User: The target is the crossover junction endodeoxyribonuclease RusA from Oxalobacter.

Target sequence: MIELTLPYPISANRYWRTYLPRGCAAPVTTVSPEARAYQNRVRRAAREAGVLCPFPGRVAVSYVLYPKRPLDWVRRQRMNPARWDDSVQCMDLDNAQKVLFDAMEGIVYENDNLIRRIEGERAVPDGDARVLVTVEPIEDLVEPVADDSQDVDEASGNLPLDKRFLVNCRVMTPTGRMARVRRYLVGSSKKDHFERLICEYADGKRTNDWVTLQPQFLVKLD

Starting nanobody, numbered sequentially along the chain: QVQLVESGGGMVQPGGSLRLSCAASGFTFAYHSMAWVRRAPGKGPEWVSTITMLGRTTYYADSVKGRFTISRDNAKNTLYLQMNSLKPEDTALYYCARYRFVFDPGDLGALDYWGQGTQVTVSS

The predicted pose of the binder on its target:
Amino acid sequence: MIELTLPYPISANRYWRTYLPRGCAAPVTTVSPEARAYQNRVRRAAREAGVLCPFPGRVAVSYVLYPKRPLDWVRRQRMNPARWDDSVQCMDLDNAQKVLFDAMEGIVYENDNLIRRIEGERAVPDGDARVLVTVEPIEDLVEPVADDSQDVDEASGNLPLDKRFLVNCRVMTPTGRMARVRRYLVGSSKKDHFERLICEYADGKRTNDWVTLQPQFLVKLD
Amino acid sequence: QVQLVESGGGMVQPGGSLRLSCAASGFTFAYHSMAWVRRAPGKGPEWVSTITMLGRTTYYADSVKGRFTISRDNAKNTLYLQMNSLKPEDTALYYCARYRFVFDPGDLGALDYWGQGTQVTVSS
Repeated sequence: MIELTLPYPISANRYWRTYLPRGCAAPVTTVSPEARAYQNRVRRAAREAGVLCPFPGRVAVSYVLYPKRPLDWVRRQRMNPARWDDSVQCMDLDNAQKVLFDAMEGIVYENDNLIRRIEGERAVPDGDARVLVTVEPIEDLVEPVADDSQDVDEASGNLPLDKRFLVNCRVMTPTGRMARVRRYLVGSSKKDHFERLICEYADGKRTNDWVTLQPQFLVKLD
Repeated sequence: QVQLVESGGGMVQPGGSLRLSCAASGFTFAYHSMAWVRRAPGKGPEWVSTITMLGRTTYYADSVKGRFTISRDNAKNTLYLQMNSLKPEDTALYYCARYRFVFDPGDLGALDYWGQGTQVTVSS
């Protein structure tokens, strides 16, 4: 679980630039200098919150967009208590989401195509413009490959990941560092079917220091 | 500076109900996920429940699922725990606690500030 308070996103029109390169038949779209500045603000906020590396697995992303509260908000609220915030200038959620998710990729999560659930909300303004974000790790759809029961012998090489490595068990990584098993990961594409363990280092002074390794590279300490 | 003050504990018969409150101050309550943790007599701390900063996701220990409900009111800087169908094994000192920004629900090591606790006693 990762929870962040991030700067209010810049508009999608300011985040991406489209131009026609010399000698190209079609225009290209790239990130702008303003987008790089926003990405750097996101990176700083994530590091200050203790995000050391992008989460490599499936995630749910939830966010609330806070527009800036206008100076005359009391008058607006008095005139229309039920809907006064409809008059407040705010980015469209879809534009804010595109910028926010691009800026978090490679910082908070490794790959936005592993986002499995999205929940967005525009909030009633309460002061400063900002976006609150929750990134929740999601488990895989199925238990590890060995479905229940009557399969193979208990030889360690044939056992499911969750029987070979318990969640929170201690392991030694190839660099000699201790970590704890937190998640099981099944192959991320048609060409990558390897089982992996998402481990958190337990020897560091920081939280959220992760490594993803195949089982054969880990030594159980428990 | 950071303060978490629990209240609403007391004595109740088995099958009874209590509602705990936690008043938060000295930090922006709405930016933090919160937990309830309990400590039974002679035992270590046990995680009870977690709620995310937006209140959209809640987590419960298996021992309390279906009986306890965590909630929050960010406008009032207050965390709640509704406890129904109370059992003698729910007797404990109940703590309100604040998460760091990066945490797994149920990881007690991710809780950086704790209240003083409120006593809940379930007996005949």

Reply: All structures and outcomes here are computed predictions, and none is confirmed by experiment.

User: What does the binder mutation T57S in CDR2 do?

Reply: T57 has no reliable contacts, since the starting design cannot be placed confidently on the target. The mutation is predicted to strengthen binding and is kept. S57 hydrogen-bonds to target E136, perhaps because the hydroxyl orients more freely without threonine's methyl group.

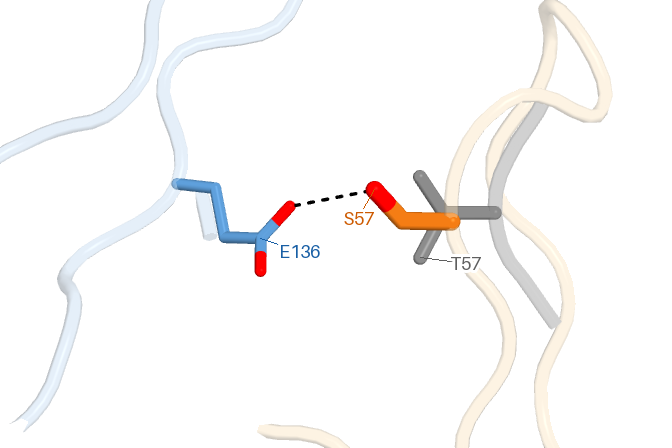
T57S is shown with target E136, with the old side chain gray, the new one orange and target residues blue. These views use one predicted model apiece and draw its polar contacts as dashes; the text counts only contacts that most of the models share.

User: What about D104I in CDR3?

Reply: D104 only grazes target M1. Computed binding goes down sharply, so aspartate stays. The candidate has no dependable placement, leaving no contacts to explain the loss.

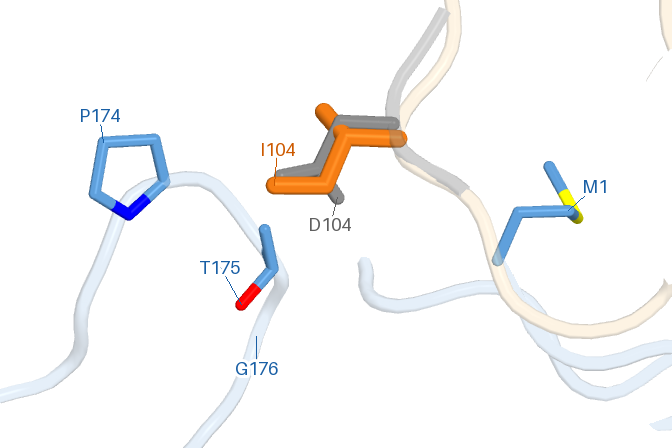
D104I is overlaid on the earlier pose, with target M1, P174, T175 and G176.

User: How does F101Y, also in CDR3, fare?

Reply: F101 forms a backbone-to-backbone hydrogen bond with target E3 and rests against target A49. This candidate is a poorer predicted binder and is set aside. Y101 keeps both contacts, but the nanobody shifts, with its E46, V102 and D104 meeting target F194, T175 and L213, respectively. Extra contacts need not mean a better fit.

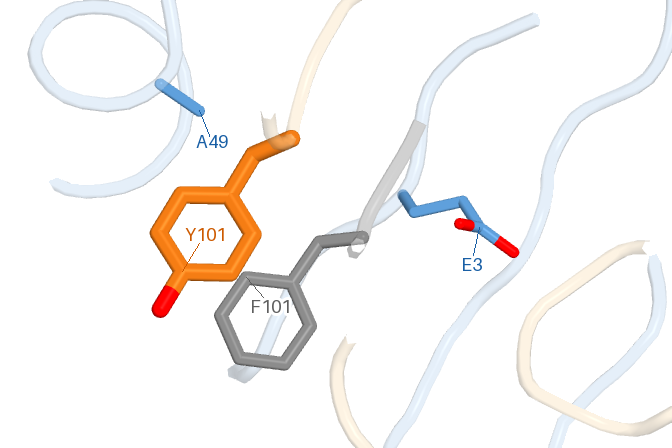
F101Y is shown with target E3 and A49.

User: And F101K?

Reply: The starting point is again F101, against target E3 and A49. Computed binding goes up, and K101 joins S57 in the best design so far. Lysine makes the same contacts, so they do not explain the gain, though an aromatic ring appears unnecessary here.

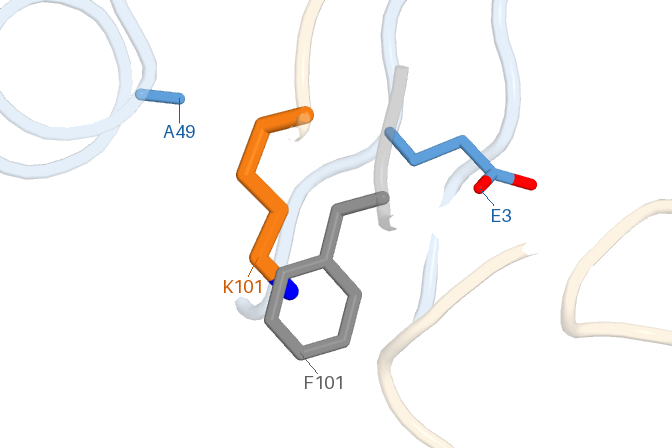
F101K is shown with target E3 and A49.

User: What happens with S33H in CDR1?

Reply: S33 hydrogen-bonds to target E3 through both backbone and side chain. The mutation is predicted to be very damaging, and serine stays. No convincing binding arrangement emerges, possibly because a histidine ring cannot fit where the small hydroxyl meets the glutamate.

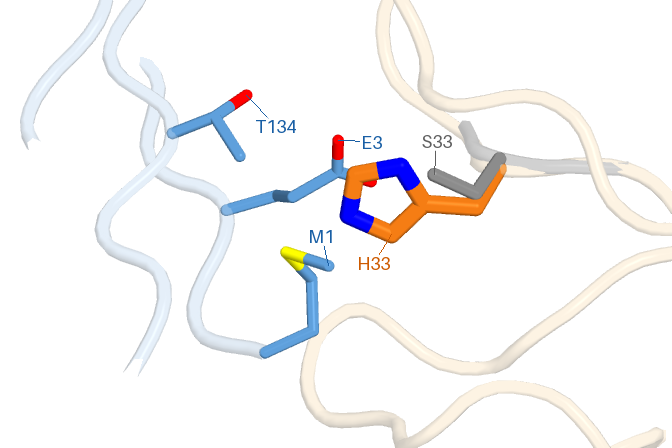
S33H is overlaid on the earlier pose, with target M1, E3 and T134.

User: What does D104I do now that the binder carries K101?

Reply: In this design, D104 lies against target Q214. The mutation is predicted to be tolerated, with essentially no change, and is not kept. The nanobody shifts, and I104 finds no lasting partner. The contrast with its earlier result suggests that its effect depends on the rest of the loop.

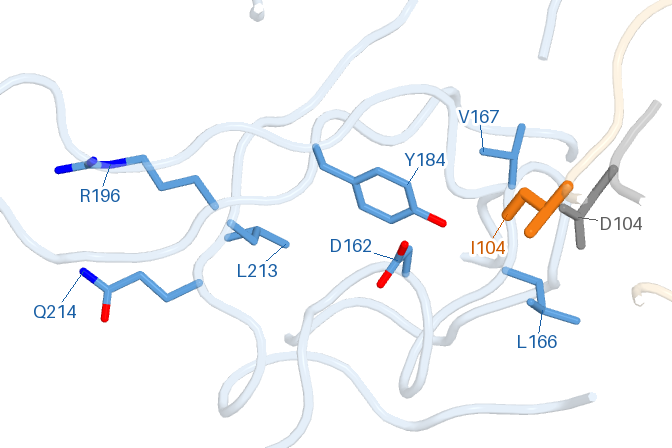
D104I is shown with target residues including R196, L213 and Q214.

User: How about Y31W in CDR1?

Reply: Y31 nestles against target T5, R130 and L132 and hydrogen-bonds to that arginine. Tryptophan is predicted to weaken binding greatly and is dropped. The binder's placement becomes uncertain; the larger ring may crowd the site, and it lacks tyrosine's hydroxyl.

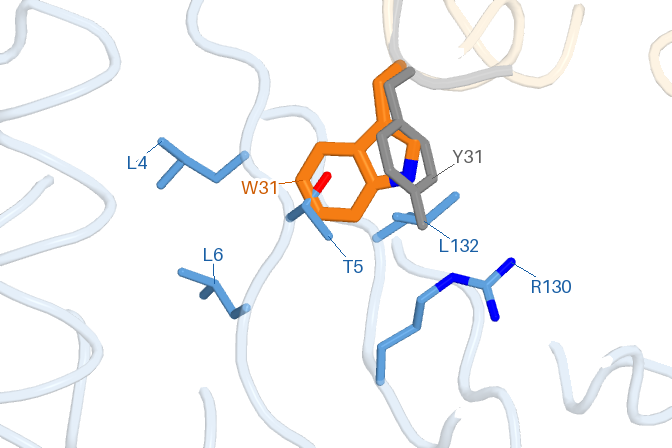
Y31W is overlaid on the earlier pose, with target residues including T5, R130 and L132.

User: And Y31L?

Reply: It replaces the same tyrosine, which touches target T5, R130 and L132. Computed binding goes down, so Y31 stays. In a shifted pose, L31 reaches only target L132. Leucine seems to preserve some nonpolar contact but cannot supply the hydrogen bond.

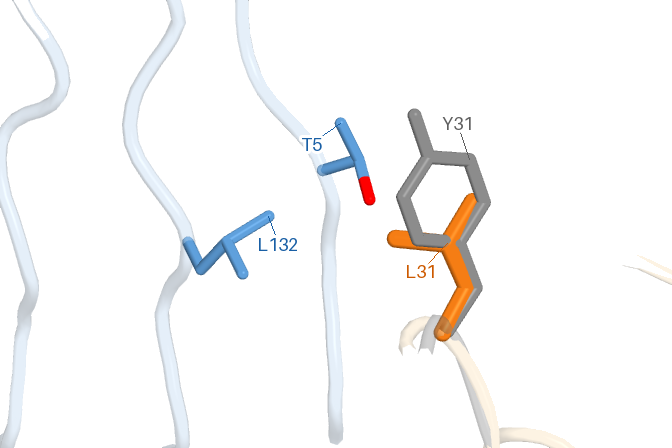
Y31L is shown with target T5 and L132, with the old binder overlaid on the new pose.

User: What does A30L do next door?

Reply: A30 just brushes target L132. This candidate is a better predicted binder, and L30 is carried forward. The pose adjusts and the two leucines settle together, probably because the longer side chain reaches hydrophobic surface that alanine hardly covers.

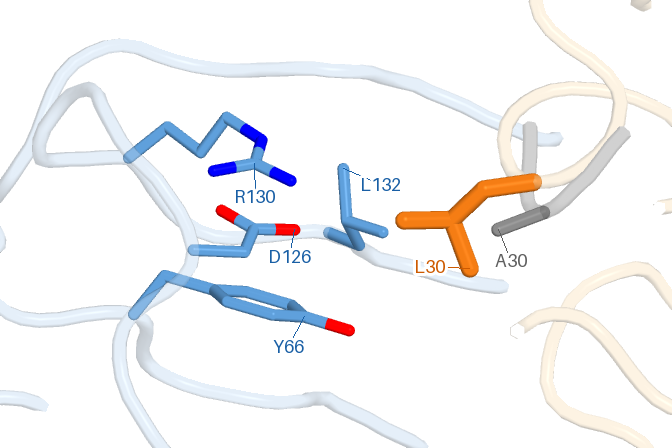
A30L is shown with target Y66, D126, R130 and L132.

User: With that in place, what about Y31R?

Reply: Y31 still contacts target T5 and L132 and hydrogen-bonds to target R130. Computed binding drops steeply, and tyrosine is retained. The complex has no trustworthy arrangement, plausibly because the mutation puts a positive charge beside the target's arginine.

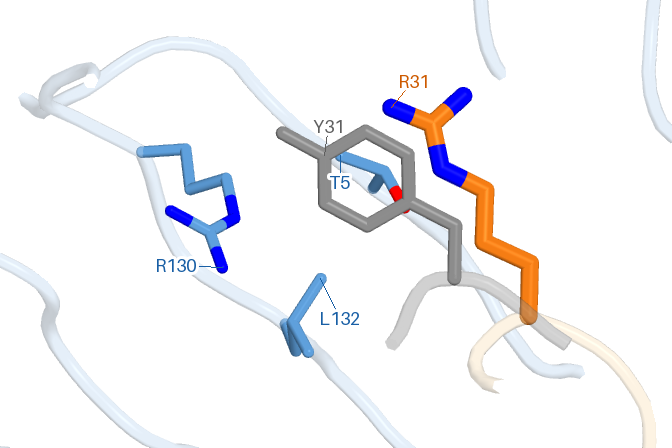
Y31R is shown with target T5, R130 and L132.

User: How does D104W fare?

Reply: In the best design so far, D104 makes only glancing contact with target M1. The mutation is predicted to be advantageous and is kept. The nanobody shifts, and W104 lies against target F55 and P137. Its broad ring likely suits these nonpolar residues better than a short, charged side chain.

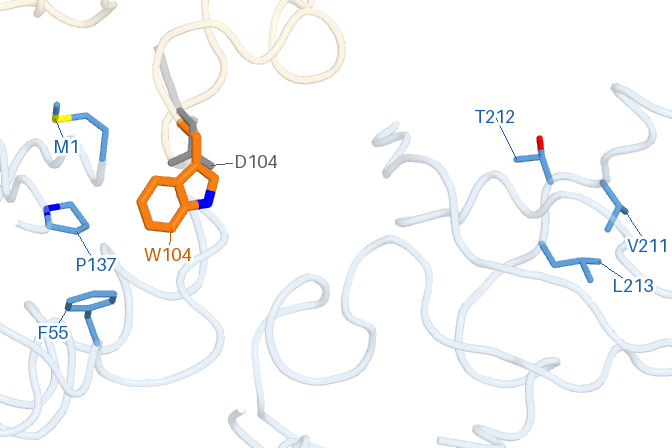
D104W is shown with target residues including M1, F55 and P137.

User: What if that position changes again, with W104L?

Reply: W104 leans on target F55 and P137. Leucine gives a poorer predicted binder, so tryptophan stays. L104 meets target P174 and V219 instead. Together with the isoleucine candidates, this suggests that hydrophobicity alone is insufficient and that a large, flat ring matters.

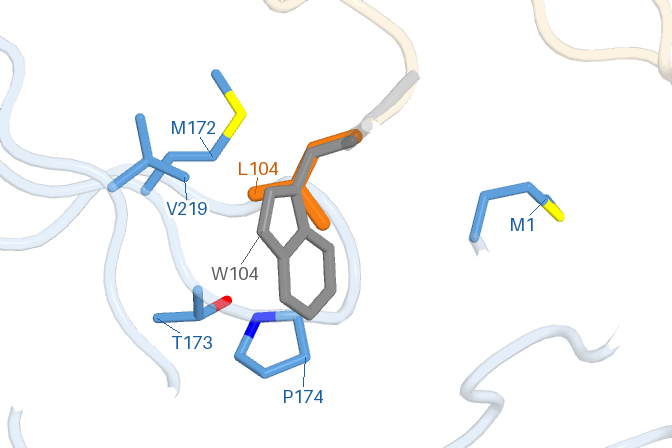
W104L is shown with target residues including P174 and V219, with the old binder overlaid on the new pose.

User: What about F103E in the same loop?

Reply: F103 covers target M1 and E3 and shares a backbone hydrogen bond with that methionine. The mutation is predicted to weaken binding severely and is discarded. The nanobody can no longer be placed reliably. Losing the ring and bringing a negative charge toward target E3 may both contribute.

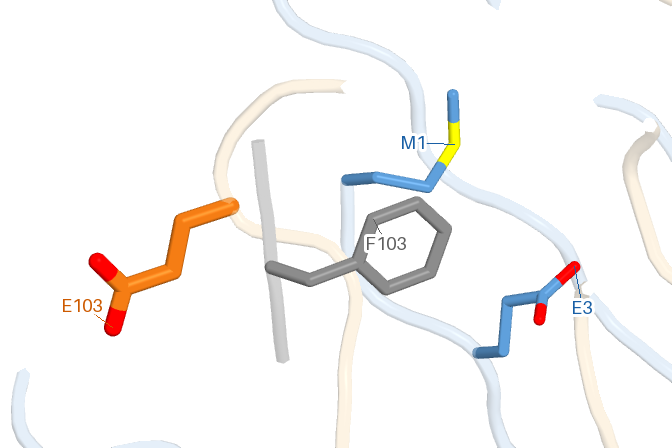
F103E is overlaid on the earlier pose, with target M1 and E3.

User: What does L54Y in CDR2 do?

Reply: L54 sits on the target strand residues S62, Y63, V64 and L132. Computed binding stays about level, and leucine remains. Y54 touches target V64 and E121 and hydrogen-bonds to the latter, while binder S57 loses its bond to target E136 and binder V102 loses target G50. The gains and losses appear to cancel.

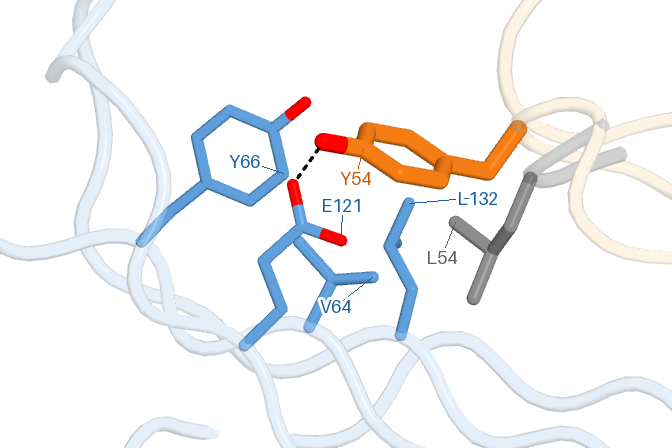
L54Y is shown with target V64, Y66, E121 and L132, with the old binder overlaid on the new pose.

User: And L30E in CDR1?

Reply: L30 rests on target L132. Glutamate is predicted to be damaging, so leucine stays. E30 forms a salt bridge with target R130 but also comes close to the negatively charged target D126. That repulsion and the lost hydrophobic contact probably outweigh the bridge.

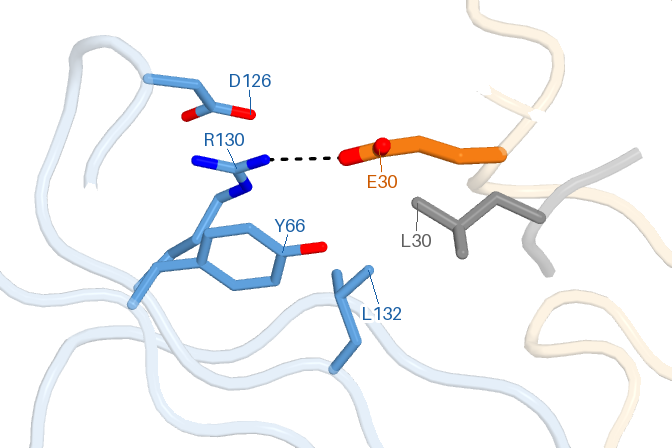
L30E is shown with target Y66, D126, R130 and L132.

User: What happens with K101V in CDR3?

Reply: K101 pairs its backbone with target E3 and touches target A49. This candidate is a much poorer predicted binder and is not kept. V101 holds both contacts, but neighboring V102 loses target I2 and G50. Valine's branching close to the backbone may distort the loop.

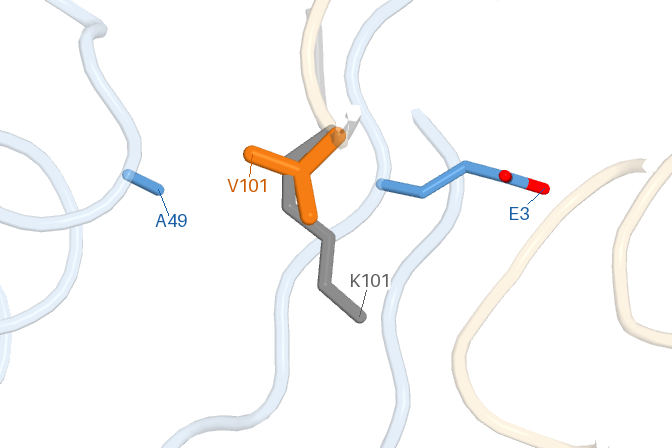
K101V is shown with target E3 and A49, with the old binder overlaid on the new pose.

User: Which design ranks best overall, and what does this target want from a binder?

Reply: The best carries A30L, T57S, F101K and D104W. It is a far better predicted binder than the start, with a confidently modelled interface.

Its sequence is: QVQLVESGGGMVQPGGSLRLSCAASGFTFLYHSMAWVRRAPGKGPEWVSTITMLGRSTYYADSVKGRFTISRDNAKNTLYLQMNSLKPEDTALYYCARYRKVFWPGDLGALDYWGQGTQVTVSS

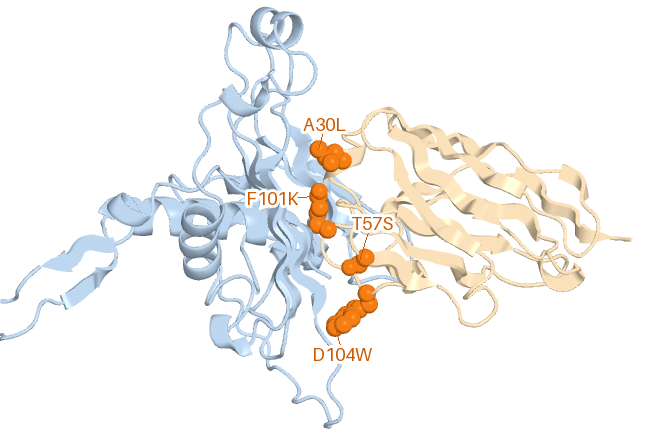
The whole final complex shows the target in pale blue, the binder in pale orange and side chains that differ from the start as orange spheres.

The predictions favor a binder that grips the target's N-terminus, with backbone hydrogen bonds from K101 and F103, an aromatic ring at 103 and a small hydroxyl at 33 facing target E3. Binder L30, Y31, M53 and L54 surround target L132 with nonpolar surface, while W104 supplies a broad ring for target F55 and P137. Polar contacts complete the site: binder Y31 with target R130, binder S57 and Y59 with target E136, and binder R56 with target E121.

They disfavor histidine at 33, glutamate at 30 or 103, and swapping the tyrosine at 31 for tryptophan, leucine or arginine. Lysine is preferred at 101 over aromatic rings or valine, and aliphatic side chains are a poor substitute for tryptophan at 104.